Designing a minibinder against a TfoX N-terminal domain-containing protein

The target is an archaeal TfoX N-terminal domain-containing protein.

Target sequence: MKNLRVRLETEILSWPNVTTKKMYGCPCYKYNEKLFAFLVTDGVVLTKTSELDKIKLSKEFIIKPFQAATKTMKGWPQIPLDETSDLKKIIAFIKKSYNQSTVME

Starting binder sequence: QQLQQQQRKELIQKLKDFLKFVRKNDKNKKAIKLIKKMIKVVEKNDEDEEEQMNELYDKAEKYLSPKSLAKLRSIMESRMINIFLSEAQQ

Predicted complex (target, then binder):
């Protein structure tokens, strides 16, 4: 699991103008201060996912909206991440969230 | 302002409940001390509260069992989301 997280982060940080900050143990990734993804214990949460991309995601993964306590973030799909995960597929969807953050103003 | 005060009271209560859990399950004096400091930081409500909480979280992580750490992380994720939502509204 630790190696998976390092490989993910290495790729994400290679993208233009990406910064990272750890908040309560969760690595968060921003394009020019616009959050596009963060890592949780067993998943990746995308914060700039279009409805079309959510449909594509649901065809590849069993996704759920991110939940914290009693709050459900319907616009923030959570992708499961474990040792068997296809990192190339997951990175491709993180990249779509990143791309969306580059056009939002 | 009343919403932020209520959220603060809820966080303090959750941390106090978590402290009771850690005393029973981890029995780790360093972890207990750090969580007590977290409660104090939230009660004090200084401008650098978030930075202090992050530092205390990182230190406490080293002394908590996986189960206890997962509980603390769940508490702090709710606060993290509130921060991110506030930033997104700007």
């Amino acid at each position: 699991m630790k190696n998976l997280r390092v490989r993910l982060e290495t790729e994400i940080l290679s993208w233009p103008n990406v910064t990272t900050k750890k908040m309560y143990g969760c690595p968060c990734y921003k394009y020019n201060e616009k959050l596009f993804a963060f890592l949780v214990t067993d998943g990746v949460v995308l914060t700039k996912t279009s409805e079309l991309d959510k449909i594509k995601l649901s065809k590849e993964f069993i996704i759920k909206p991110f939940q914290a306590a009693t709050k459900t973030m319907k616009g923030w799909p959570q992708i499961p991440l474990d040792e068997t995960s296809d990192l190339k597929k997951i990175i491709a969807f993180i990249k779509k969230s990143y791309n969306q953050s580059t056009v939002m103003e | 302002q009343q919403l932020q005060q209520q959220q603060r009271k809820e966080l303090i209560q959750k941390l106090k409940d978590f402290l009771k859990f850690v005393r029973k399950n981890d029995k780790n004096k360093k972890a207990i001390k750090l969580i007590k400091k977290m409660i104090k930081v939230v009660e004090k409500n200084d401008e650098d509260e978030e930075e202090q909480m992050n530092e205390l979280y990182d230190k406490a992580e080293k002394y908590l069992s996986p189960k206890s750490l997962a509980k603390l992380r769940s508490i702090m994720e709710s606060r993290m989301i509130n921060i991110f939502l506030s930033e997104a509204q700007q």

All structures and binding effects here are computed predictions, so experiments might show something different.

Round 1. The p.Glu50Leu variant is set against the starting design, and its predicted binding is indistinguishable. In the binder's third helix, Glu50 only grazes target Met23 and Tyr24, whereas leucine rests against both. The added hydrophobic contact brings no evident benefit, so Glu50 stays.

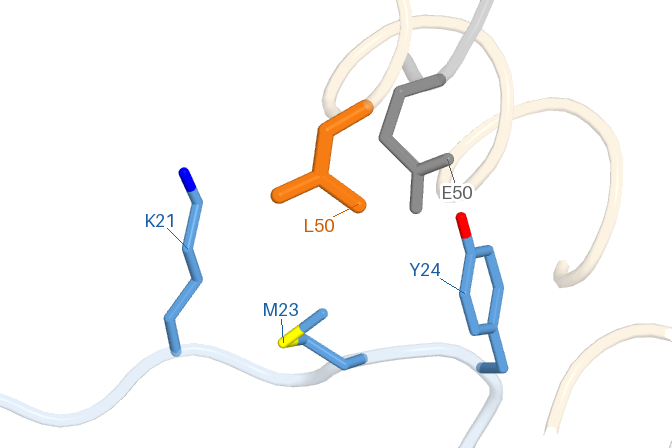
The p.Glu50Leu replacement, with the old side chain in gray, the new one in orange, and target Lys21, Met23 and Tyr24 in blue. In every panel, a dashed line is a polar contact in that particular model; a bond that most other predictions lack is treated as absent in the text.

Round 2. The combination p.Glu50Val + p.Asn54Tyr + p.Arg73His is predicted to render the binder far less potent at binding than the starting design. Originally, binder Asn54 hydrogen-bonds to the backbone of target Tyr24, and binder Arg73, in the fourth helix, bonds to target Thr41. The variant cannot be placed reliably on the target. Losing those bonds is a plausible cause, but no single replacement can be blamed, and all three are dropped.

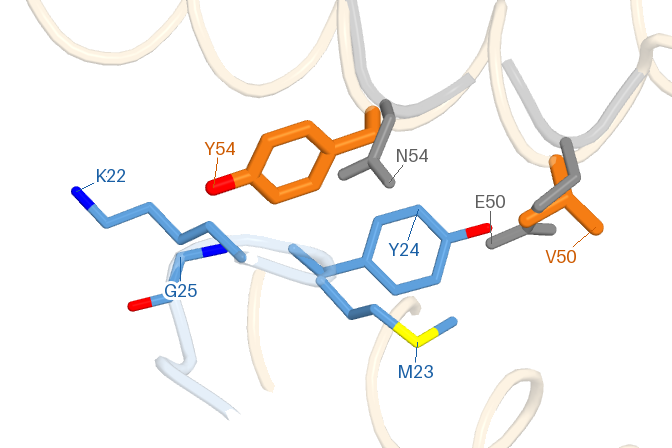
The p.Glu50Val + p.Asn54Tyr replacements, overlaid on the earlier design's pose beside target Lys22, Met23, Tyr24 and Gly25.

Round 3. In simulations of the complex, the p.Phe84Glu variant is predicted to bind more favorably than the starting design. Phe84, in the binder's fourth helix, lies against target Met23, Cys28, Leu35 and Trp76. Glutamate keeps the Met23 and Leu35 contacts and forms a salt bridge with target Lys30, which binder Glu87 gives up. Binder Asn54, Glu77 and Met80 also pick up target Lys22, Cys26 and Cys28, respectively. Glutamate probably suits this spot because its carbon stem covers hydrophobic surface while its tip reaches a lysine. This becomes the best design so far.

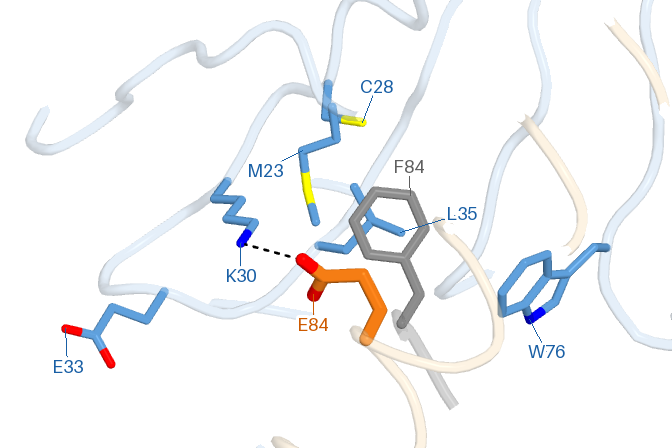
The p.Phe84Glu replacement among target Met23, Cys28, Lys30, Leu35 and Trp76.

Round 4. Set against the best design so far, p.Gln7Glu shows much the same predicted binding. Neither residue at this position in the binder's first helix makes a lasting contact with the target. Binder Arg73 shifts its hydrogen bonding from target Thr41 to the backbone of target Gly25 and Leu39, with no apparent net effect. Gln7 stays.

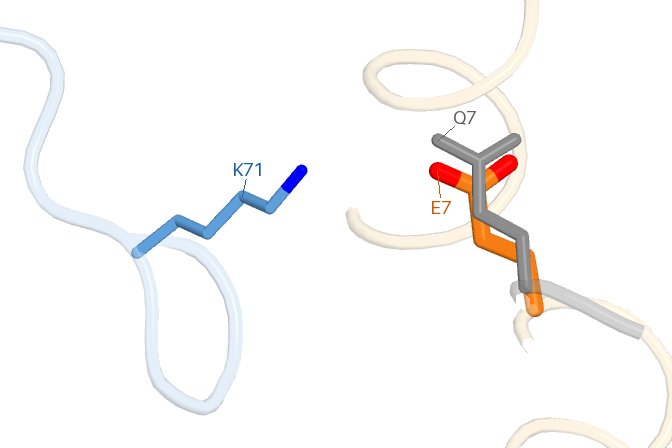
The p.Gln7Glu replacement, shown with target Lys71.

Round 5. The p.Glu77Ser replacement is expected to make the binder less potent at binding than the best design so far. Glu77, in the binder's fourth helix, stretches across target Cys26, Val40 and Phe66, while serine reaches only Phe66. The likely cost is poorer coverage of a hydrophobic patch, despite new contacts from binder Lys14 to target Ala69 and from binder Ile81 to target Met73. The replacement is dropped.

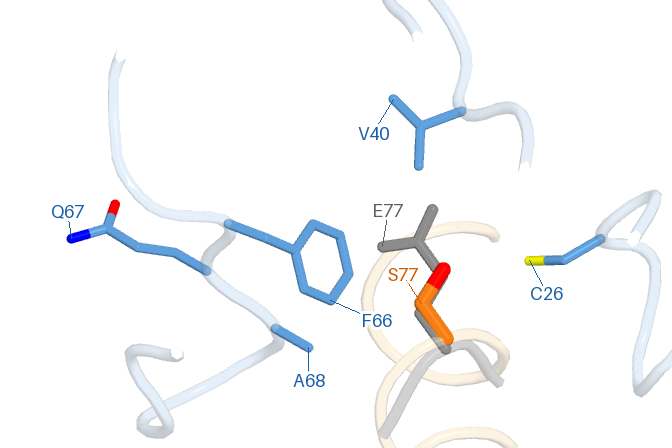
The p.Glu77Ser replacement facing target Cys26, Val40 and Phe66.

Round 6. In simulations, the p.Asn82Trp variant is predicted to bind far less favorably than the best design so far. Asn82, in the binder's fourth helix, hydrogen-bonds to Lys71 in a target loop. With tryptophan, no dependable bound arrangement emerges. Presumably the large ring crowds the loop and cannot accept the lysine's hydrogen bond. Asn82 stays.

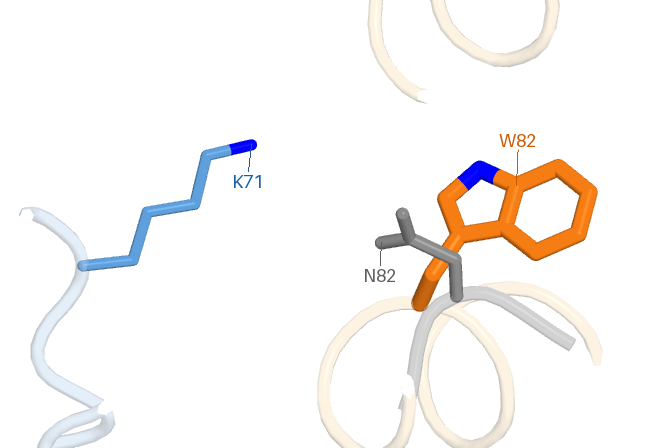
The p.Asn82Trp replacement beside target Lys71.

Round 7. The p.Tyr57Phe variant is compared with the best design so far, and its computed binding is indistinguishable. Either ring, projecting from the binder's third helix, lies against target Gly25. The hydroxyl therefore seems dispensable in this design, and the replacement is not carried forward.

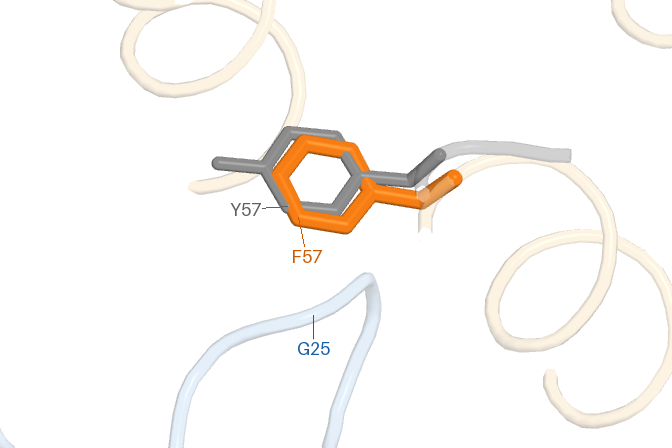
The p.Tyr57Phe replacement next to target Gly25.

Round 8. The p.Asp58Glu replacement is predicted to leave the binder about as potent at binding as the best design so far. Asp58, in the binder's third helix, hardly reaches target Lys22, and the longer glutamate forms a salt bridge with it. Such pairs often gain little when they must compete with water, which may be the case here. Asp58 stays.

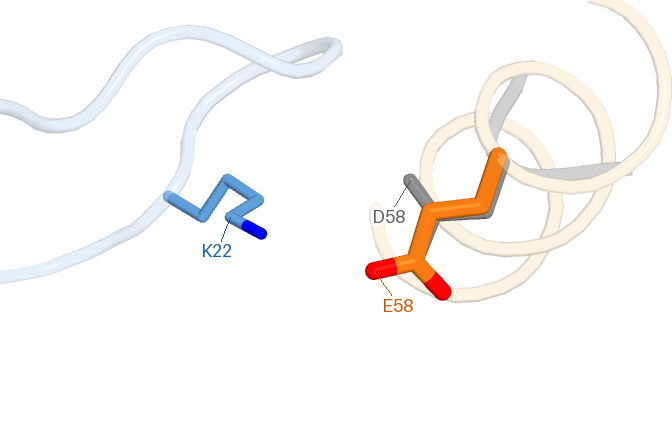
The p.Asp58Glu replacement near target Lys22.

Round 9. In the simulated complex, the p.Ser78Lys variant is predicted to bind less favorably than the best design so far. Both side chains, in the binder's fourth helix, touch target Ala68, but the hydrogen bond between binder Asn82 and target Lys71 disappears. A long, positive side chain may sit poorly beside a loop that carries its own lysine. Ser78 stays.

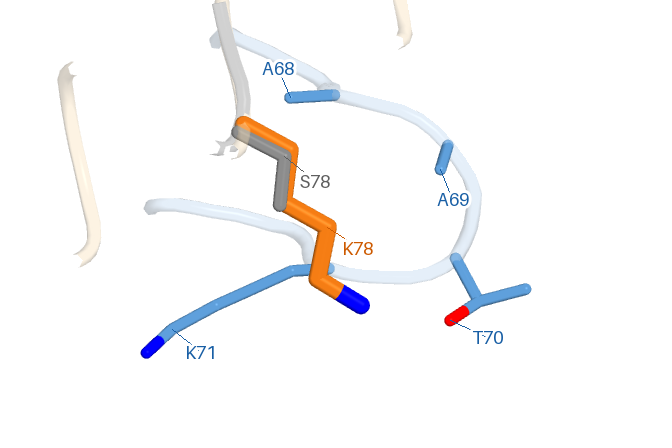
The p.Ser78Lys replacement alongside target Ala68, Ala69, Thr70 and Lys71.

Round 10. The p.Ile81Ala + p.Asn82Asp + p.Leu85Glu variant is set against the best design so far, and its predicted binding is far superior. All three positions lie in the binder's fourth helix. Ile81 touches target Phe66 and Trp76, whereas Ala81 touches target Lys71 and Trp76. Binder Asp82 turns the hydrogen bond to Lys71 into a salt bridge, and binder Glu85 pairs with the same lysine while keeping leucine's contact with target Met73. Elsewhere, binder Ile83 leaves target Met23, and binder Arg73 moves from target Thr41 to Gly25 and Cys26, near the like-charged target Arg5. A reasonable reading is that alanine makes room for Lys71 while the acids hold it, though their separate contributions are unknown. All three are carried forward.

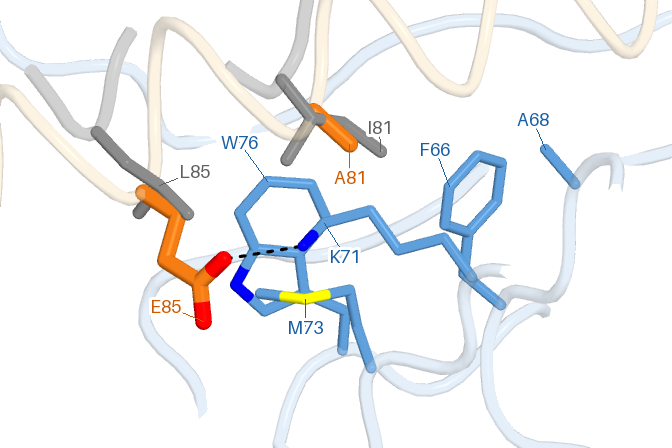
The p.Ile81Ala + p.Leu85Glu replacements with target Phe66, Lys71, Met73 and Trp76.

Round 11. The p.Ala81Pro replacement is expected to render the binder far less potent at binding than the best design so far. Proline keeps alanine's contacts with target Lys71 and Trp76 and adds target Phe66 and Met73, so local packing does not explain the result. More likely, proline strains the fourth helix, since it cannot donate a backbone hydrogen bond. Binder Arg73 also loses target Gly25 and Cys26, and binder Lys14 approaches the positive charge of target Lys71. Ala81 stays.

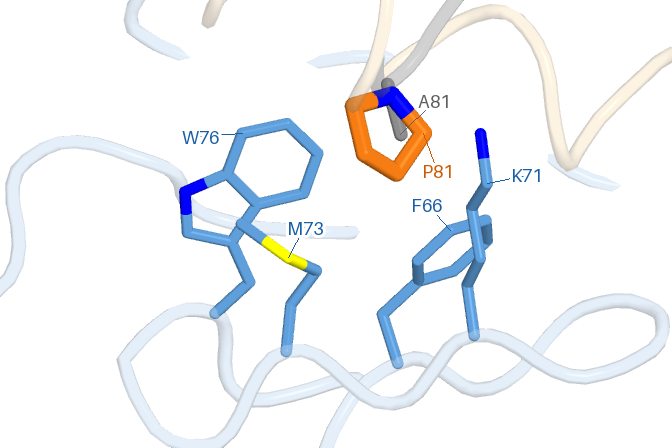
The p.Ala81Pro replacement among target Phe66, Lys71, Met73 and Trp76.

Round 12. From simulations, the p.Ser78Gly variant is expected to bind less favorably than the best design so far. Binder Ser78 sits against target Ala68, while glycine only brushes Ala68 and Lys71. Binder Arg73 also loses its hold on target Gly25, Cys26 and Leu39. Glycine probably costs both a small packing surface and some helix stability, and it is dropped.

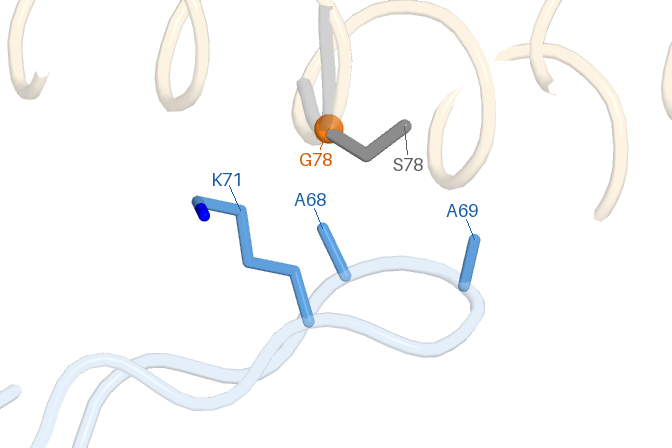
The p.Ser78Gly replacement beside target Ala68, Ala69 and Lys71.

Round 13. Set against the best design so far, p.Lys14Arg + p.Asp58Asn + p.Glu84Asp has inferior predicted binding. In the binder's first helix, Arg14 trades a contact with target Ala69 for a hydrogen bond to target Thr70. Binder Asn58 lacks the salt bridge that Asp58 now makes with target Lys22. Binder Asp84 keeps target Trp76, but loses target Met23 and Leu35 and pairs with target Lys48 instead of Lys30. The shorter acid or the lost charge could be responsible, though neither is isolated. None of the three is kept.

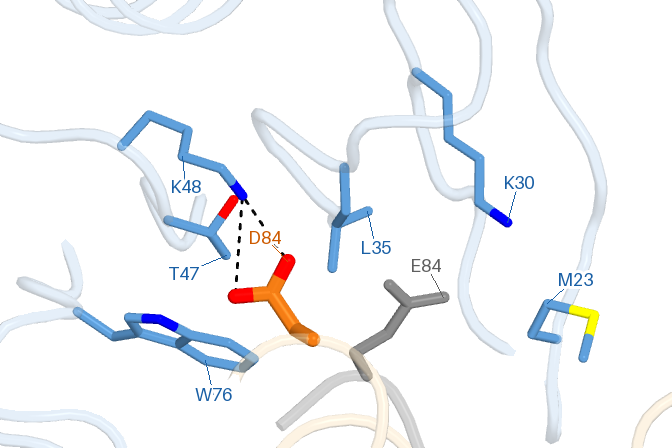
The p.Glu84Asp replacement with target Met23, Lys30, Leu35, Lys48 and Trp76.

Round 14. The combination p.Glu77Leu + p.Arg79Glu + p.Glu84Phe is predicted to make the binder less potent at binding than the best design so far. Binder Leu77 keeps target Cys26 and Phe66 and exchanges target Val40 for Tyr24. Further along the fourth helix, Glu79 gives up arginine's contact with that tyrosine. Binder Phe84 touches target Lys30, Leu35 and Trp76, but cannot form glutamate's salt bridge. The lost interactions may explain the decline, although this round cannot separate the replacements. The set is dropped.

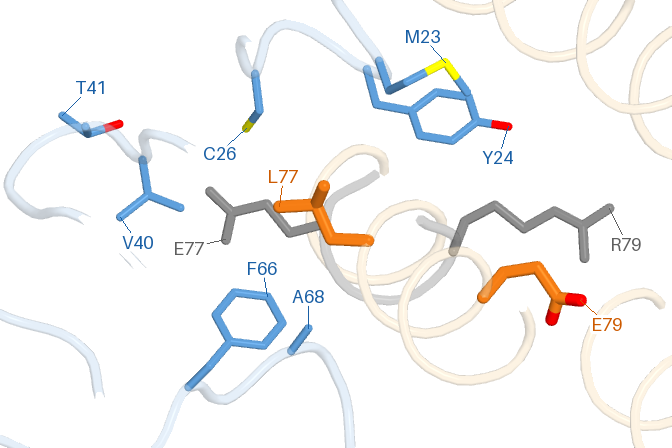
The p.Glu77Leu + p.Arg79Glu replacements near target Tyr24, Cys26, Val40 and Phe66.

Round 15. In simulations, the variant with p.Glu77Leu alone is predicted to bind more favorably than the best design so far. Leucine again meets target Tyr24, Cys26 and Phe66, where glutamate meets Cys26, Val40 and Phe66. It likely covers this hydrophobic patch without the cost of burying a charge. Contacts from the binder's third helix shift too: Glu51 takes over from Glu50 in pairing with target Lys21, and binder Asn54 settles against target Met23 and Tyr24 as binder Glu49 and Glu50 release the tyrosine. Leu77 is carried forward, and the decline in round 14 now points to one or both of its companion replacements.

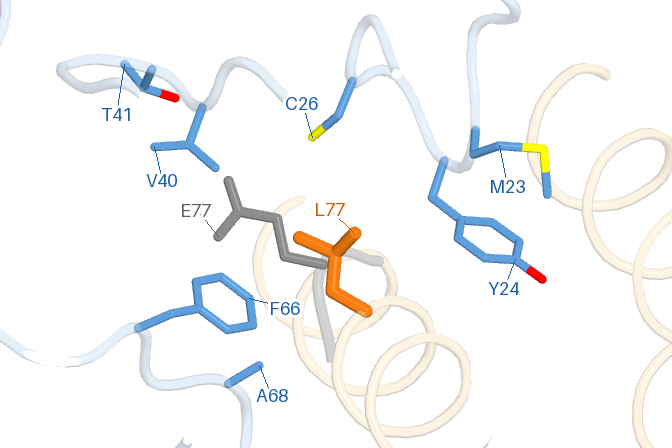
The p.Glu77Leu replacement facing target Tyr24, Cys26, Val40 and Phe66.

Round 16. The p.Leu77Asp variant is set against the best design so far, and its modelled binding is far inferior. Aspartate retains only target Phe66, losing Tyr24 and Cys26, and the binder's third helix largely returns to its earlier contacts. Together with serine, glutamate and leucine, this suggests that position 77 needs enough nonpolar length to span the patch. Aspartate is both short and charged. Leu77 stays.

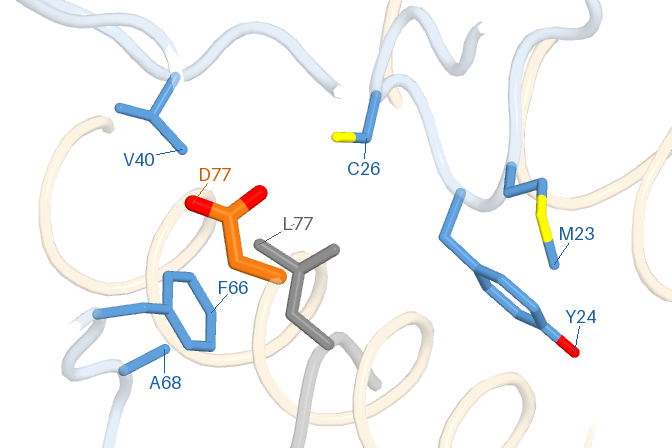
The p.Leu77Asp replacement with target Tyr24, Cys26, Val40 and Phe66.

Round 17. The combination p.Glu51Asp + p.Tyr57Phe + p.Ser78Ala is expected to leave the binder about as potent at binding as the best design so far. Binder Asp51 still pairs with target Lys21, and binder Ala78 still touches target Ala68. Binder Phe57 stays against target Tyr24 but loses the hydrogen bond to its backbone. Binder Arg73 gains such a bond, while binder Met53 slips off the tyrosine. These conservative changes seem either mild or mutually offsetting, and none is kept.

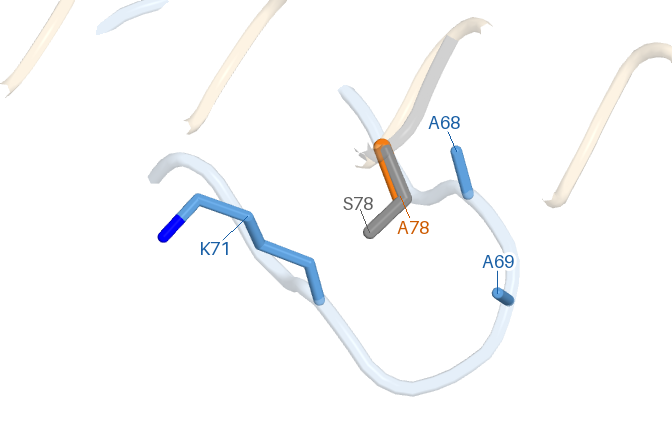
The p.Ser78Ala replacement next to target Ala68, Ala69 and Lys71.

Round 18. In the simulated complex, the variant with p.Glu51Asp alone is predicted to bind about as favorably as the best design so far. Either acid reaches from the binder's third helix to form a salt bridge with target Lys21, so length appears to matter little here. Glu51 stays.

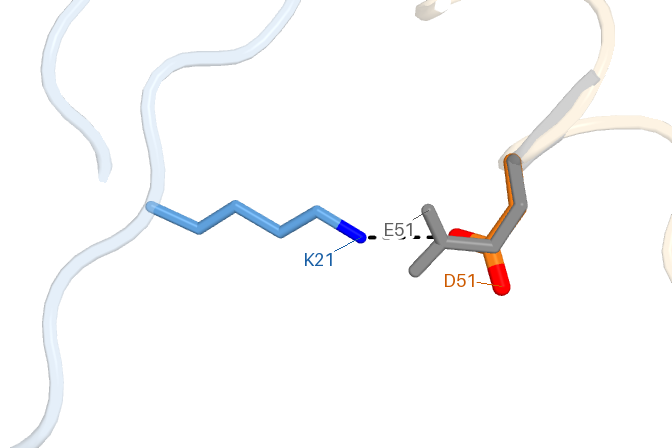
The p.Glu51Asp replacement beside target Lys21.

Round 19. The p.Lys9Arg variant is compared with the best design so far, and its predicted binding is indistinguishable. The replacement preserves the charge at a position in the binder's first helix where neither side chain holds on to the target. Lys9 stays.

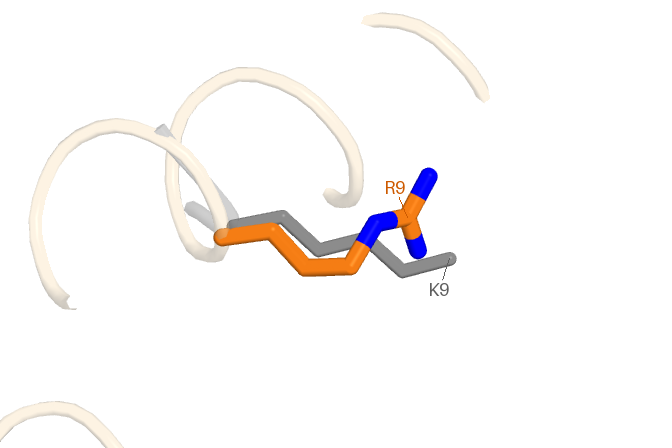
The p.Lys9Arg replacement, with no target residue close enough to draw.

The best design overall comes from round 15 and carries p.Glu77Leu + p.Ile81Ala + p.Asn82Asp + p.Phe84Glu + p.Leu85Glu. It is predicted to bind far better than the starting design, and its interface is modelled with confidence.

Final binder sequence: QQLQQQQRKELIQKLKDFLKFVRKNDKNKKAIKLIKKMIKVVEKNDEDEEEQMNELYDKAEKYLSPKSLAKLRSIMLSRMADIEESEAQQ

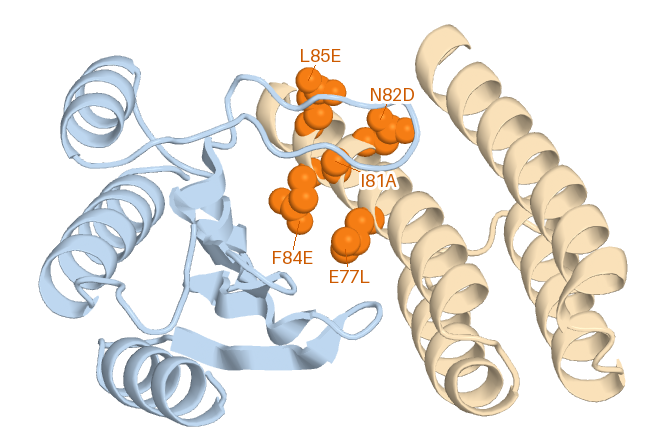
The whole final complex, with the target in pale blue, the binder in pale orange, and the side chains that differ from the start as orange spheres.

For this target, the predictions favor a hydrophobic center bordered by acidic side chains. Binder Met53, Asn54, Tyr57, Arg73 and Met76 gather around target Tyr24, with Asn54 and Tyr57 hydrogen-bonding to its backbone, although the Tyr57 hydroxyl appears optional. Binder Met80 covers target Cys28 and Phe38. The methionines are never varied, so their role is inferred from contacts alone. Binder position 77 does best with a nonpolar side chain such as leucine, long enough to span target Tyr24, Cys26 and Phe66.

At the border, the predictions favor small Ala81 with acidic Asp82 and Glu85 on the binder, as a set around target Lys71. Binder position 78 suits a small side chain, serine or apparently alanine, against target Ala68. Glutamate is favored at binder position 84, where it lies against target Leu35 and Trp76. Its salt bridge to target Lys30 is not among the final contacts, so that pairing may not be the whole explanation.

The predictions argue against serine or aspartate at binder position 77, lysine or glycine at 78, proline at 81 and tryptophan at 82, and against the combined replacements tried at 50, 54 and 73. Extra contacts at binder positions 50 and 58 bring no predicted gain, so a new contact alone is a poor reason to keep a replacement.